The target is an RNA-binding S4 domain-containing protein from Alphaproteobacteria, and the starting design is an antibody Fv.

Target: MDAWLWRTRFFKTRALATAVVSKGRVRINGERVKKASRLIRPGDILTFPQGNAIRVIRMLAPAERRGSAPEAQTHYEPVPDDPDD

Starting design: VH: EVQLLESGGGLVQPGGSLRLSCAASGFTYGIITDSWVRQAPGKGLEWVSSITVGGDYTYYADSVKGRFTISRDNSKNTLYLQMNSLRAEDTAVYYCARELYDPGPTPILKHVWGQGTTVTVSS VL: QAVLTQPASLSASPGASASLTCTLRSGSSIGNYPVYWYQQKPGSPPQYLLRYESESDKQQGSGVPSRFSGSKDASANAGILLISGLQSEDEADYYCMIRYYNRKVFGGGTKLTVL

Structure prediction before any mutation:
């Protein structure tokens, strides 16, 4: 999970991604997660803080490298507000 | 090339049950989400249910929550929809739909639909 | 709750263009949503046409002609499917879809008639 969040440019360093996950600030499909190595799969919905905002995104594909911002954006899509929360 | 084929439709009385199956064949790189989408006669598409590739998370339209159960059997490459407490408004063609990605630096999305199976709920 | 509204029918001449609208009726902007488009011919399942989020994040479906394109109209809060150079085989029902958290929301569909 932390590697993917770093490769897709949500965090500037992998260490920052690891810290956010380890502090329990990330949810996968509504479940809080603390293990930074937790497997994420295509279709998973991630909720996490990024700066002053909460990001809600849907994973589309794994990322094998930290590419450009346009490349990174093809691996996920925005998820609109939760209708029940 | 991925192909989806639904089965298990038929005529059933209100309050009855049916189990739909969706057999997938062909070579696939990556599954994102599997879904059931239905279409009542002369009406539009209505999302029914979705399941993650791991099978750990399931989602339902409010109209079917508590009555329908989506599942998958990865050893058989098959998607299921168990439909209980059927009502006349459940009458529709039921499609399975698969969202896929081709791997690469910029993944390409694909959407595959089956041919549909007809469920008729009538006295 | 998110609701997508499409006009029930639209007619256009061969060789002309058709602009199919998909209006989002929620507190959110359509600009925040990838908009998916599907074509359905009578007696057949839907087929994926394309996905549009922005000019920098859009993708044509496999084998879909370039005369099909997506856009958005922010003032109308709508996704747009443009079909240029209309052909008789473009006569079909067209559906838009968005993801609203873990749900799929389809529009009611537009029947396109090519006269």
């Amino acid at each position: 999970m932390d590697a993917w969040l770093w490769r897709t440019r949500f965090f500037k360093t992998r260490a920052l991604a690891t810290a956010v996950v380890s502090k329990g600030r990330v949810r996968i499909n509504g479940e809080r997660v603390k293990k930074a190595s937790r497997l994420i799969r295509p279709g998973d919905i991630l909720t996490f803080p990024q700066g002053n905002a909460i990001r809600v995104i849907r994973m589309l594909a794994p990322a094998e490298r930290r590419g450009s911002a346009p490349e990174a954006q093809t691996h996920y899509e925005p998820v609109p507000d939760d209708p029940d929360d | 090339e991925v192909q989806l084929l639904e089965s298990g439709g038929g005529l059933v009385q209100p309050g009855g049950s049916l189990r739909l199956s969706c057999a997938a064949s062909g070579f696939t790189y990556g599954i994102i989400t599997d879904s059931w989408v239905r279409q009542a006669p002369g009406k539009g598409l209505e999302w029914v249910s979705s399941i993650t590739v791991g099978g750990d998370y399931t989602y339902y339209a409010d109209s079917v929550k508590g009555r329908f159960t989506i599942s998958r059997d990865n050893s058989k490459n098959t998607l299921y929809l168990q439909m209980n407490s059927l009502r006349a408004e459940d009458t529709a063609v039921y499609y399975c739909a698969r969202e896929l990605y081709d791997p690469g630096p910029t993944p390409i999305l694909k959407h595959v639909w089956g041919q549909g199976t007809t469920v008729t709920v009538s006295s | 709750q998110a609701v997508l509204t499409q006009p029930a029918s639209l007619s256009a001449s061969p060789g002309a263009s058709a602009s199919l609208t998909c209006t989002l009726r929620s507190g959110s902007s359509i600009g925040n949503y990838p908009v998916y488009w599907y074509q359905q011919k009578p007696g057949s399942p839907p087929q994926y046409l394309l996905r549009y989020e922005s000019e920098s994040d859009k993708q044509q479906g496999s084998g879909v002609p370039s005369r099909f394109s997506g856009s958005k109209d922010a003032s109308a809060n709508a996704g747009i499917l443009l079909i240029s150079g209309l052909q008789s085989e473009d006569e079909a029902d067209y559906y838009c879809m968005i993801r609203y958290y873990n749900r799929k929301v389809f529009g009611g569909g537009t029947k396109l008639t090519v006269l």

All structures and effects on binding are computed predictions, not measurements. Numbering is sequential along each chain; binder residues are marked VH or VL, and unmarked residues are the target's.

VH Ile32, VH Tyr101 and VH Leu109 cover a nonpolar patch formed by Pro42, Leu60, Ala61 and Pro62. VL lies along the acidic, proline-rich tail, where VL Tyr36 hydrogen-bonds to Glu77, and VL Arg51 and VL Arg99 form salt bridges with it. Each candidate modifies the best design so far, and only improvements are carried forward.

## VH Tyr101 to Trp

This CDR-H3 tyrosine rests against Pro42, Ala61 and Pro62. For the Trp variant, binding is predicted to be far worse. Tryptophan keeps Ala61 and hydrogen-bonds to the Thr74 backbone, but leaves both prolines, and contacts with Arg41, Glu31 and Glu71 disappear elsewhere. The larger ring probably fits the patch poorly.

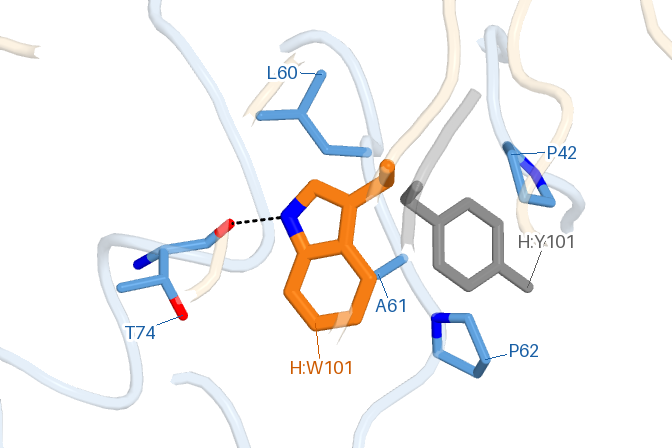
VH Tyr101 to Trp, with the old side chain gray, the new one orange, and target Pro42, Ala61, Pro62 and Thr74 blue. The close-ups each come from a single predicted structure, whose polar contacts are dashed; a bond that most other predictions lack is treated as absent in the text.

## VH Tyr57 to Asn

In CDR-H2, this tyrosine touches Asn29 and hydrogen-bonds to Glu31. In the predictions, the swap appears to compromise binding severely. No reliable pose emerges, so the cause is unclear.

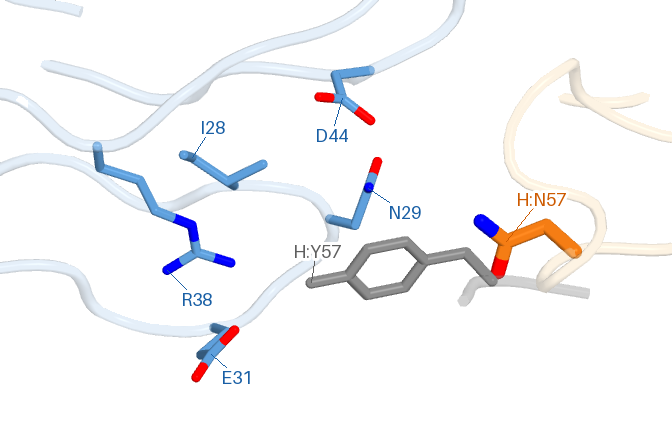
VH Tyr57 to Asn, with target Asn29 and Glu31.

## VH Thr33 to Trp

This CDR-H1 threonine hydrogen-bonds to Arg58. The modelled interaction between the target and the Trp variant suffers greatly. Its placement is uncertain, but the bulky ring may lack room beside Arg58.

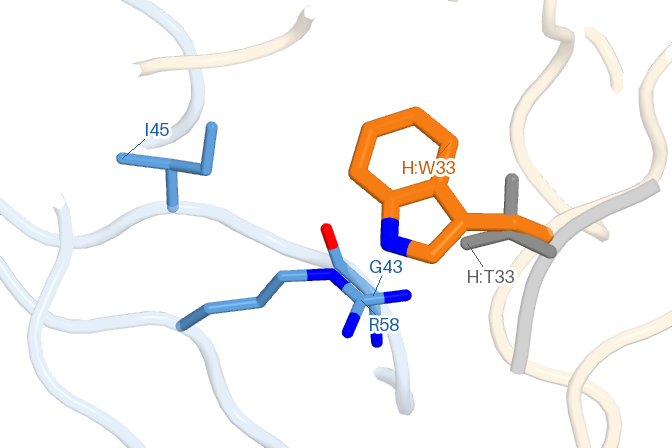
VH Thr33 to Trp, laid onto the earlier design's pose, with target Gly43, Ile45 and Arg58.

## VL Tyr101 to Leu

This CDR-L3 tyrosine lies against Ile45, Val56 and Asp82. For the Leu variant, computed binding is much worse. The candidate cannot be positioned with confidence; leucine's shape may suit the site poorly, although it is nonpolar.

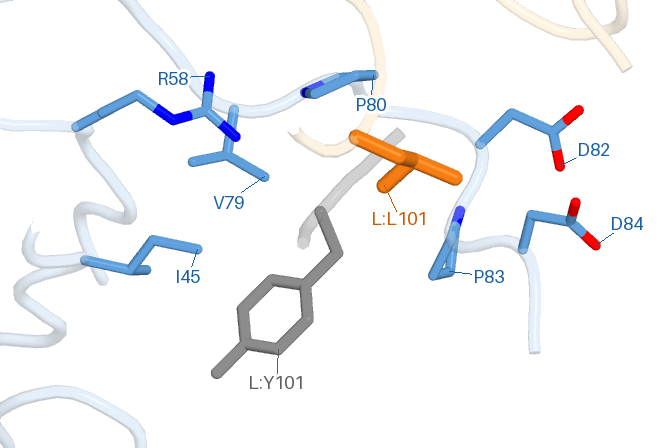
VL Tyr101 to Leu, with target Ile45, Val79 and Asp82.

## VL Asp57 to Val

This CDR-L2 aspartate only grazes Gln73. As modelled, the swap appears to boost binding, and it is carried forward. Valine settles against Gln73. The closer packing may help, as may removing a negative charge near an acidic part of the target.

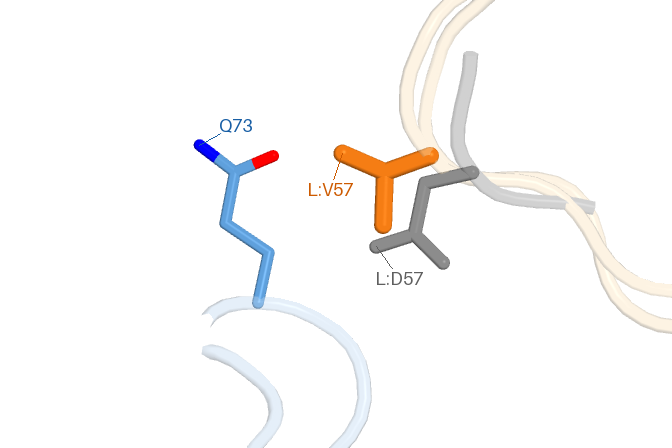
VL Asp57 to Val, with target Gln73.

## VL Tyr101 to Ile

In the best design so far, this tyrosine contacts Ile45, Val79 and Pro83. The predicted interaction with the Ile variant is essentially unaffected. Isoleucine merely brushes Val79 and Asp82, while VL Tyr100 gains a hydrogen bond to Asp82. The ring thus seems dispensable, and the contrast with leucine may reflect branching or the changed background.

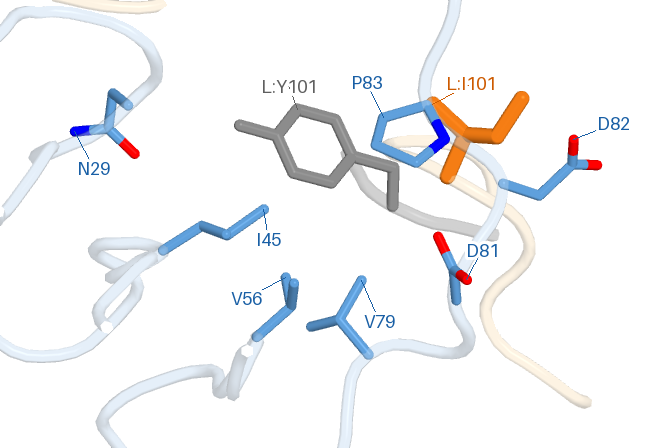
VL Tyr101 to Ile, with target Ile45, Val79, Asp82 and Pro83.

## VH Thr106 to Gln

This CDR-H3 threonine leans on Glu71 and Thr74 in a target helix. The Gln variant is expected to bind about as well. Glutamine keeps both contacts, suggesting that either polar side chain serves.

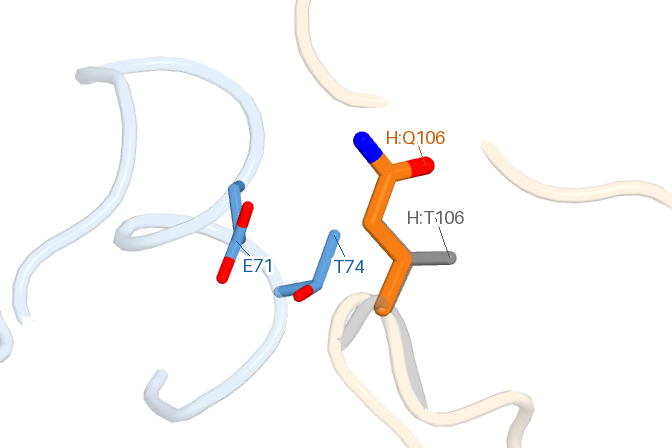
VH Thr106 to Gln, with target Glu71 and Thr74.

## Combined swaps in VH and VL

This candidate combines VH Thr33 to Leu, VL Pro34 to Val, VL Tyr100 to Arg and VL Tyr101 to Ile. Beforehand, VH Thr33 hydrogen-bonds to Arg58, and VL Pro34 touches Glu77 and Pro78. VL Tyr100 skims Asp81, Asp82 and Asp84, while VL Tyr101 meets Ile45, Val79 and Pro83. The computed interaction benefits, and all four swaps are kept.

VL Arg100 forms a salt bridge with Asp82. VL Ile101 fits against Ile45, Val56 and Asp81, and its backbone hydrogen-bonds to that of Pro80. VL Val34 retains Pro78, whereas VH Leu33 hardly reaches Arg58. Elsewhere, VH Glu99 loses its salt bridge with Arg58, and VH Pro107 leaves Thr74. Better charge pairing and packing along the tail may outweigh these losses, but no single swap can be credited.

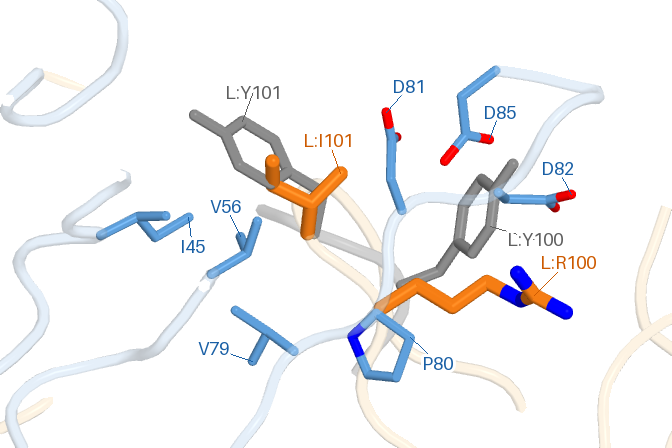
VL Tyr101 to Ile and VL Tyr100 to Arg, with target Ile45, Val56, Pro80 and Asp82.

## VH Asp102 to Ser

This CDR-H3 aspartate makes no lasting contact with the target. The modelled interaction with the Ser variant is little changed. Serine makes none either, which probably explains the tolerance.

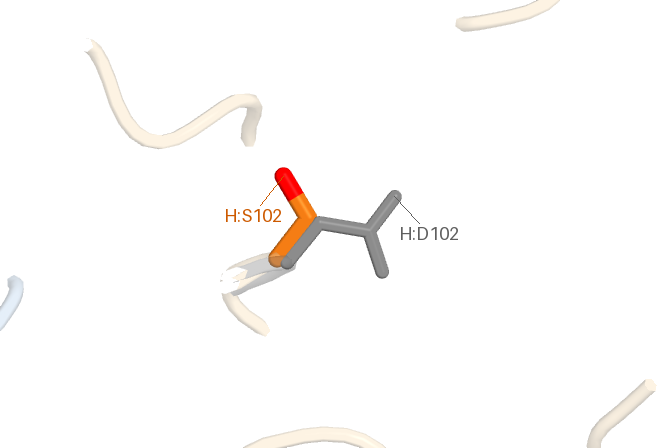
VH Asp102 to Ser, with no target residue near enough to draw.

## VL Lys104 to Glu

This CDR-L3 lysine has no consistent partner on the target. For the Glu variant, predicted binding is better, and the swap is retained. Glutamate also lacks a partner, but VL Arg100 trades its Asp82 salt bridge for a hydrogen bond to the Pro83 backbone. Like charges draw together, with VH Asp62 near Asp84 and VH Glu99 near Glu77. These contacts do not explain the gain, which may be indirect.

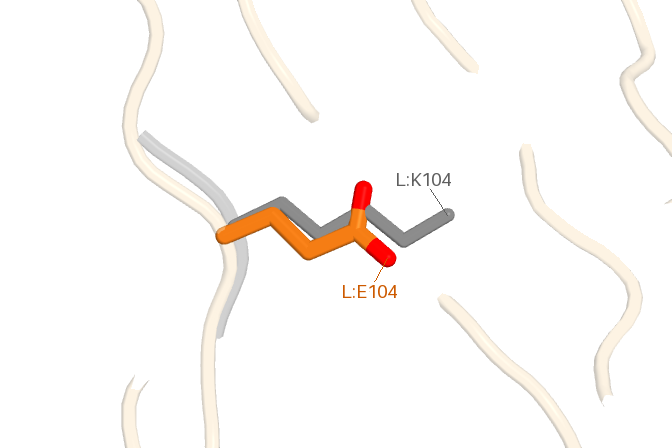
VL Lys104 to Glu, with no target residue close enough to show.

## VL Gly31 to Ser

This CDR-L1 glycine does not steadily engage the target. In the predictions, the swap appears neutral. Serine adds no contact, and VL Arg100 loses a salt bridge with Asp84 while VL Arg103 stops packing there, suggesting that those contacts contribute little.

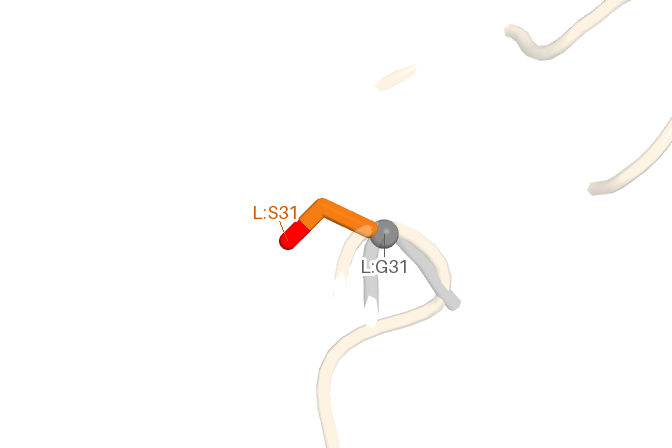
VL Gly31 to Ser, with no target residue in drawing range.

## VH Ile32 to Trp

This CDR-H1 isoleucine sits against Pro42 and Leu60. The computed interaction with the Trp variant suffers. Tryptophan keeps both partners and adds Gly43 and Arg58, while VH Tyr101 gains Leu60. The added contacts do not account for the decline; the bulk may strain the fit.

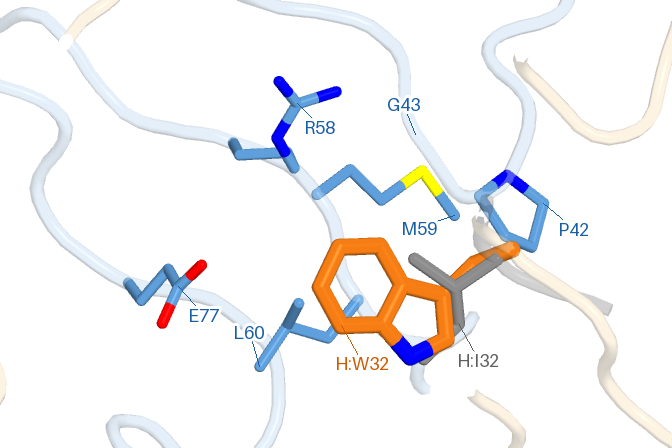
VH Ile32 to Trp, with target Pro42, Gly43, Arg58 and Leu60.

## VH Tyr57 to Thr

The tyrosine now touches Asn29 without bonding to Glu31. For the Thr variant, predicted binding is about the same. Threonine both touches and hydrogen-bonds to Asn29, which may compensate for the ring. Asparagine was tried in a different background, so the two swaps are not directly comparable.

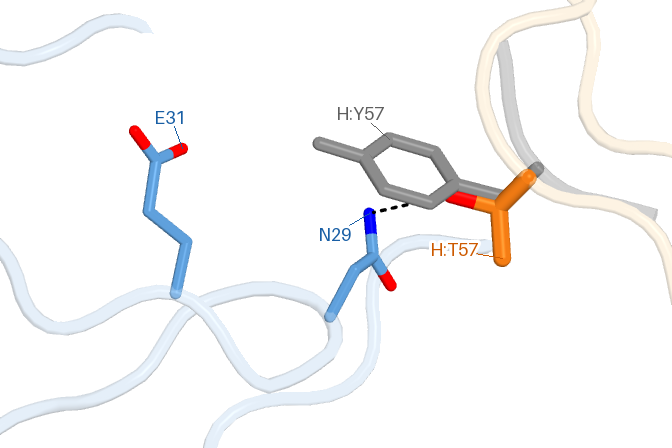
VH Tyr57 to Thr, with target Asn29 and Glu31.

## VL Arg99 to Trp

This CDR-L3 arginine forms a salt bridge with Glu77. As modelled, the swap appears to compromise binding. Tryptophan lies against Arg58 instead, and VL Ile101 loses its backbone bond to Pro80. Salt bridges from VH Glu99 to Arg58 and from VL Arg51 to Glu77 return, but apparently cannot offset the losses.

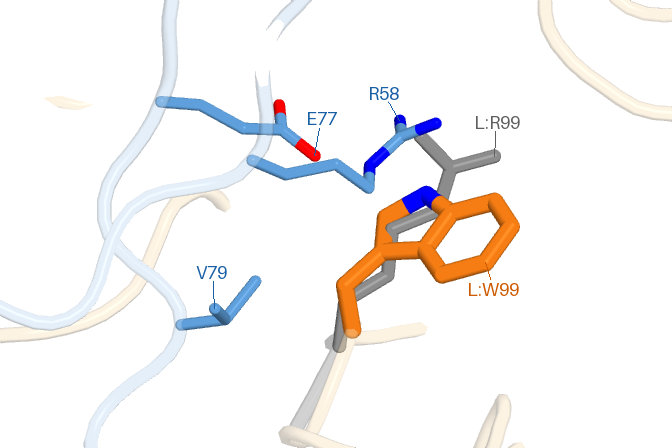
VL Arg99 to Trp, with target Arg58, Glu77 and Val79.

## VL Ser28 to His

This CDR-L1 serine hydrogen-bonds to Asp82. The predicted interaction with the His variant is largely unaffected. Histidine preserves the bond and adds packing, while VL Arg100 shifts from the Pro83 backbone to Asp82 and VL Arg103 loses its packing against Asp84. The exchanges may balance out.

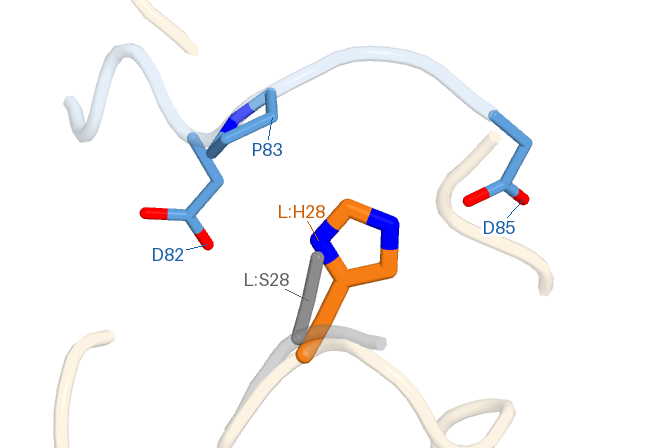
VL Ser28 to His, with target Asp82, Pro83 and Asp85.

## VH Gly54 to Glu

This CDR-H2 glycine scarcely reaches Arg41. The Glu variant is computed to bind much as before. Glutamate rests against Arg41 without forming a salt bridge, while VH Thr106 loses Glu71 and VL Arg100 loses its bond to Pro83, perhaps cancelling any gain.

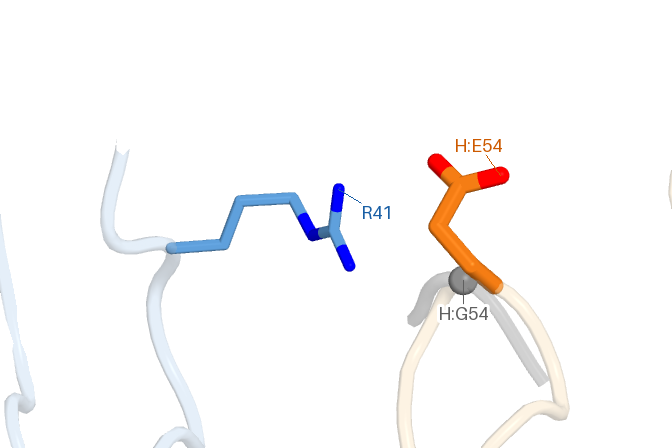
VH Gly54 to Glu, with target Arg41.

## VH Pro105 to Glu

The backbone of this CDR-H3 proline hydrogen-bonds to His75. In the predictions, the swap appears neutral. Glutamate gives up that bond and forms a salt bridge with Arg65, but also approaches Glu71, so repulsion may offset the attraction.

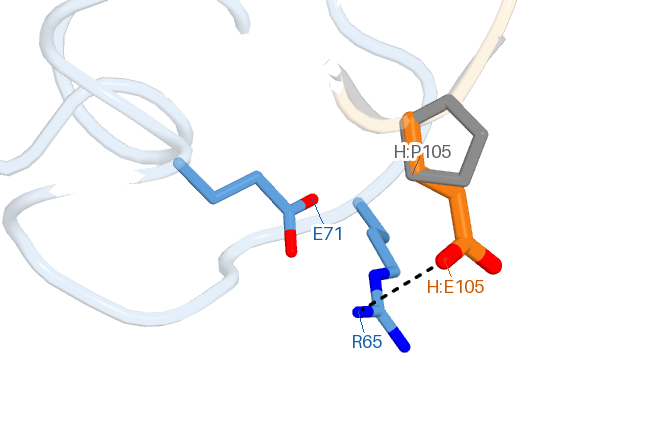
VH Pro105 to Glu, with target Arg65 and Glu71.

## The resulting design

The best design overall is: VH: EVQLLESGGGLVQPGGSLRLSCAASGFTYGIILDSWVRQAPGKGLEWVSSITVGGDYTYYADSVKGRFTISRDNSKNTLYLQMNSLRAEDTAVYYCARELYDPGPTPILKHVWGQGTTVTVSS VL: QAVLTQPASLSASPGASASLTCTLRSGSSIGNYVVYWYQQKPGSPPQYLLRYESESVKQQGSGVPSRFSGSKDASANAGILLISGLQSEDEADYYCMIRRINREVFGGGTKLTVL

It carries VH Thr33 to Leu, VL Pro34 to Val, VL Asp57 to Val, VL Tyr100 to Arg, VL Tyr101 to Ile and VL Lys104 to Glu. Its interface is confidently modelled, and it is predicted to bind far better than the starting design.

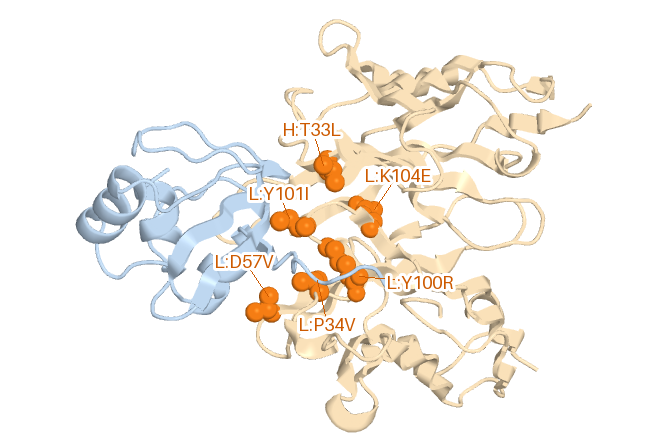
The final complex, with the target pale blue, the binder pale orange and the changed side chains as orange spheres.

## What the target wants from a binder

On the patch around Pro42 and Leu60, the predictions favor closely fitting hydrophobic side chains. VH Ile32 and VH Tyr101 both outperform tryptophan, with VH Pro107 and VH Leu109 packing alongside. At Glu77 they favor the positive charge of VL Arg99, accompanied by a hydrogen bond from VL Tyr36, and beside Gln73 they prefer the small, nonpolar VL Val57 to aspartate.

Along the tail, the favored arrangement has VL Arg100 facing the aspartates and the beta-branched VL Ile101 against Ile45 and Val56, although this gain is seen only together with VH Leu33 and VL Val34. VL Glu104 helps without a steady contact, so an acidic tail does not call for positive charge everywhere.

The predictions argue against tryptophan at VH positions 32, 33 and 101 and at VL position 99. At least in the starting design, they also disfavor VH Asn57 and VL Leu101. Extra contacts from VL His28, VH Glu54 or VH Glu105 bring no clear predicted benefit.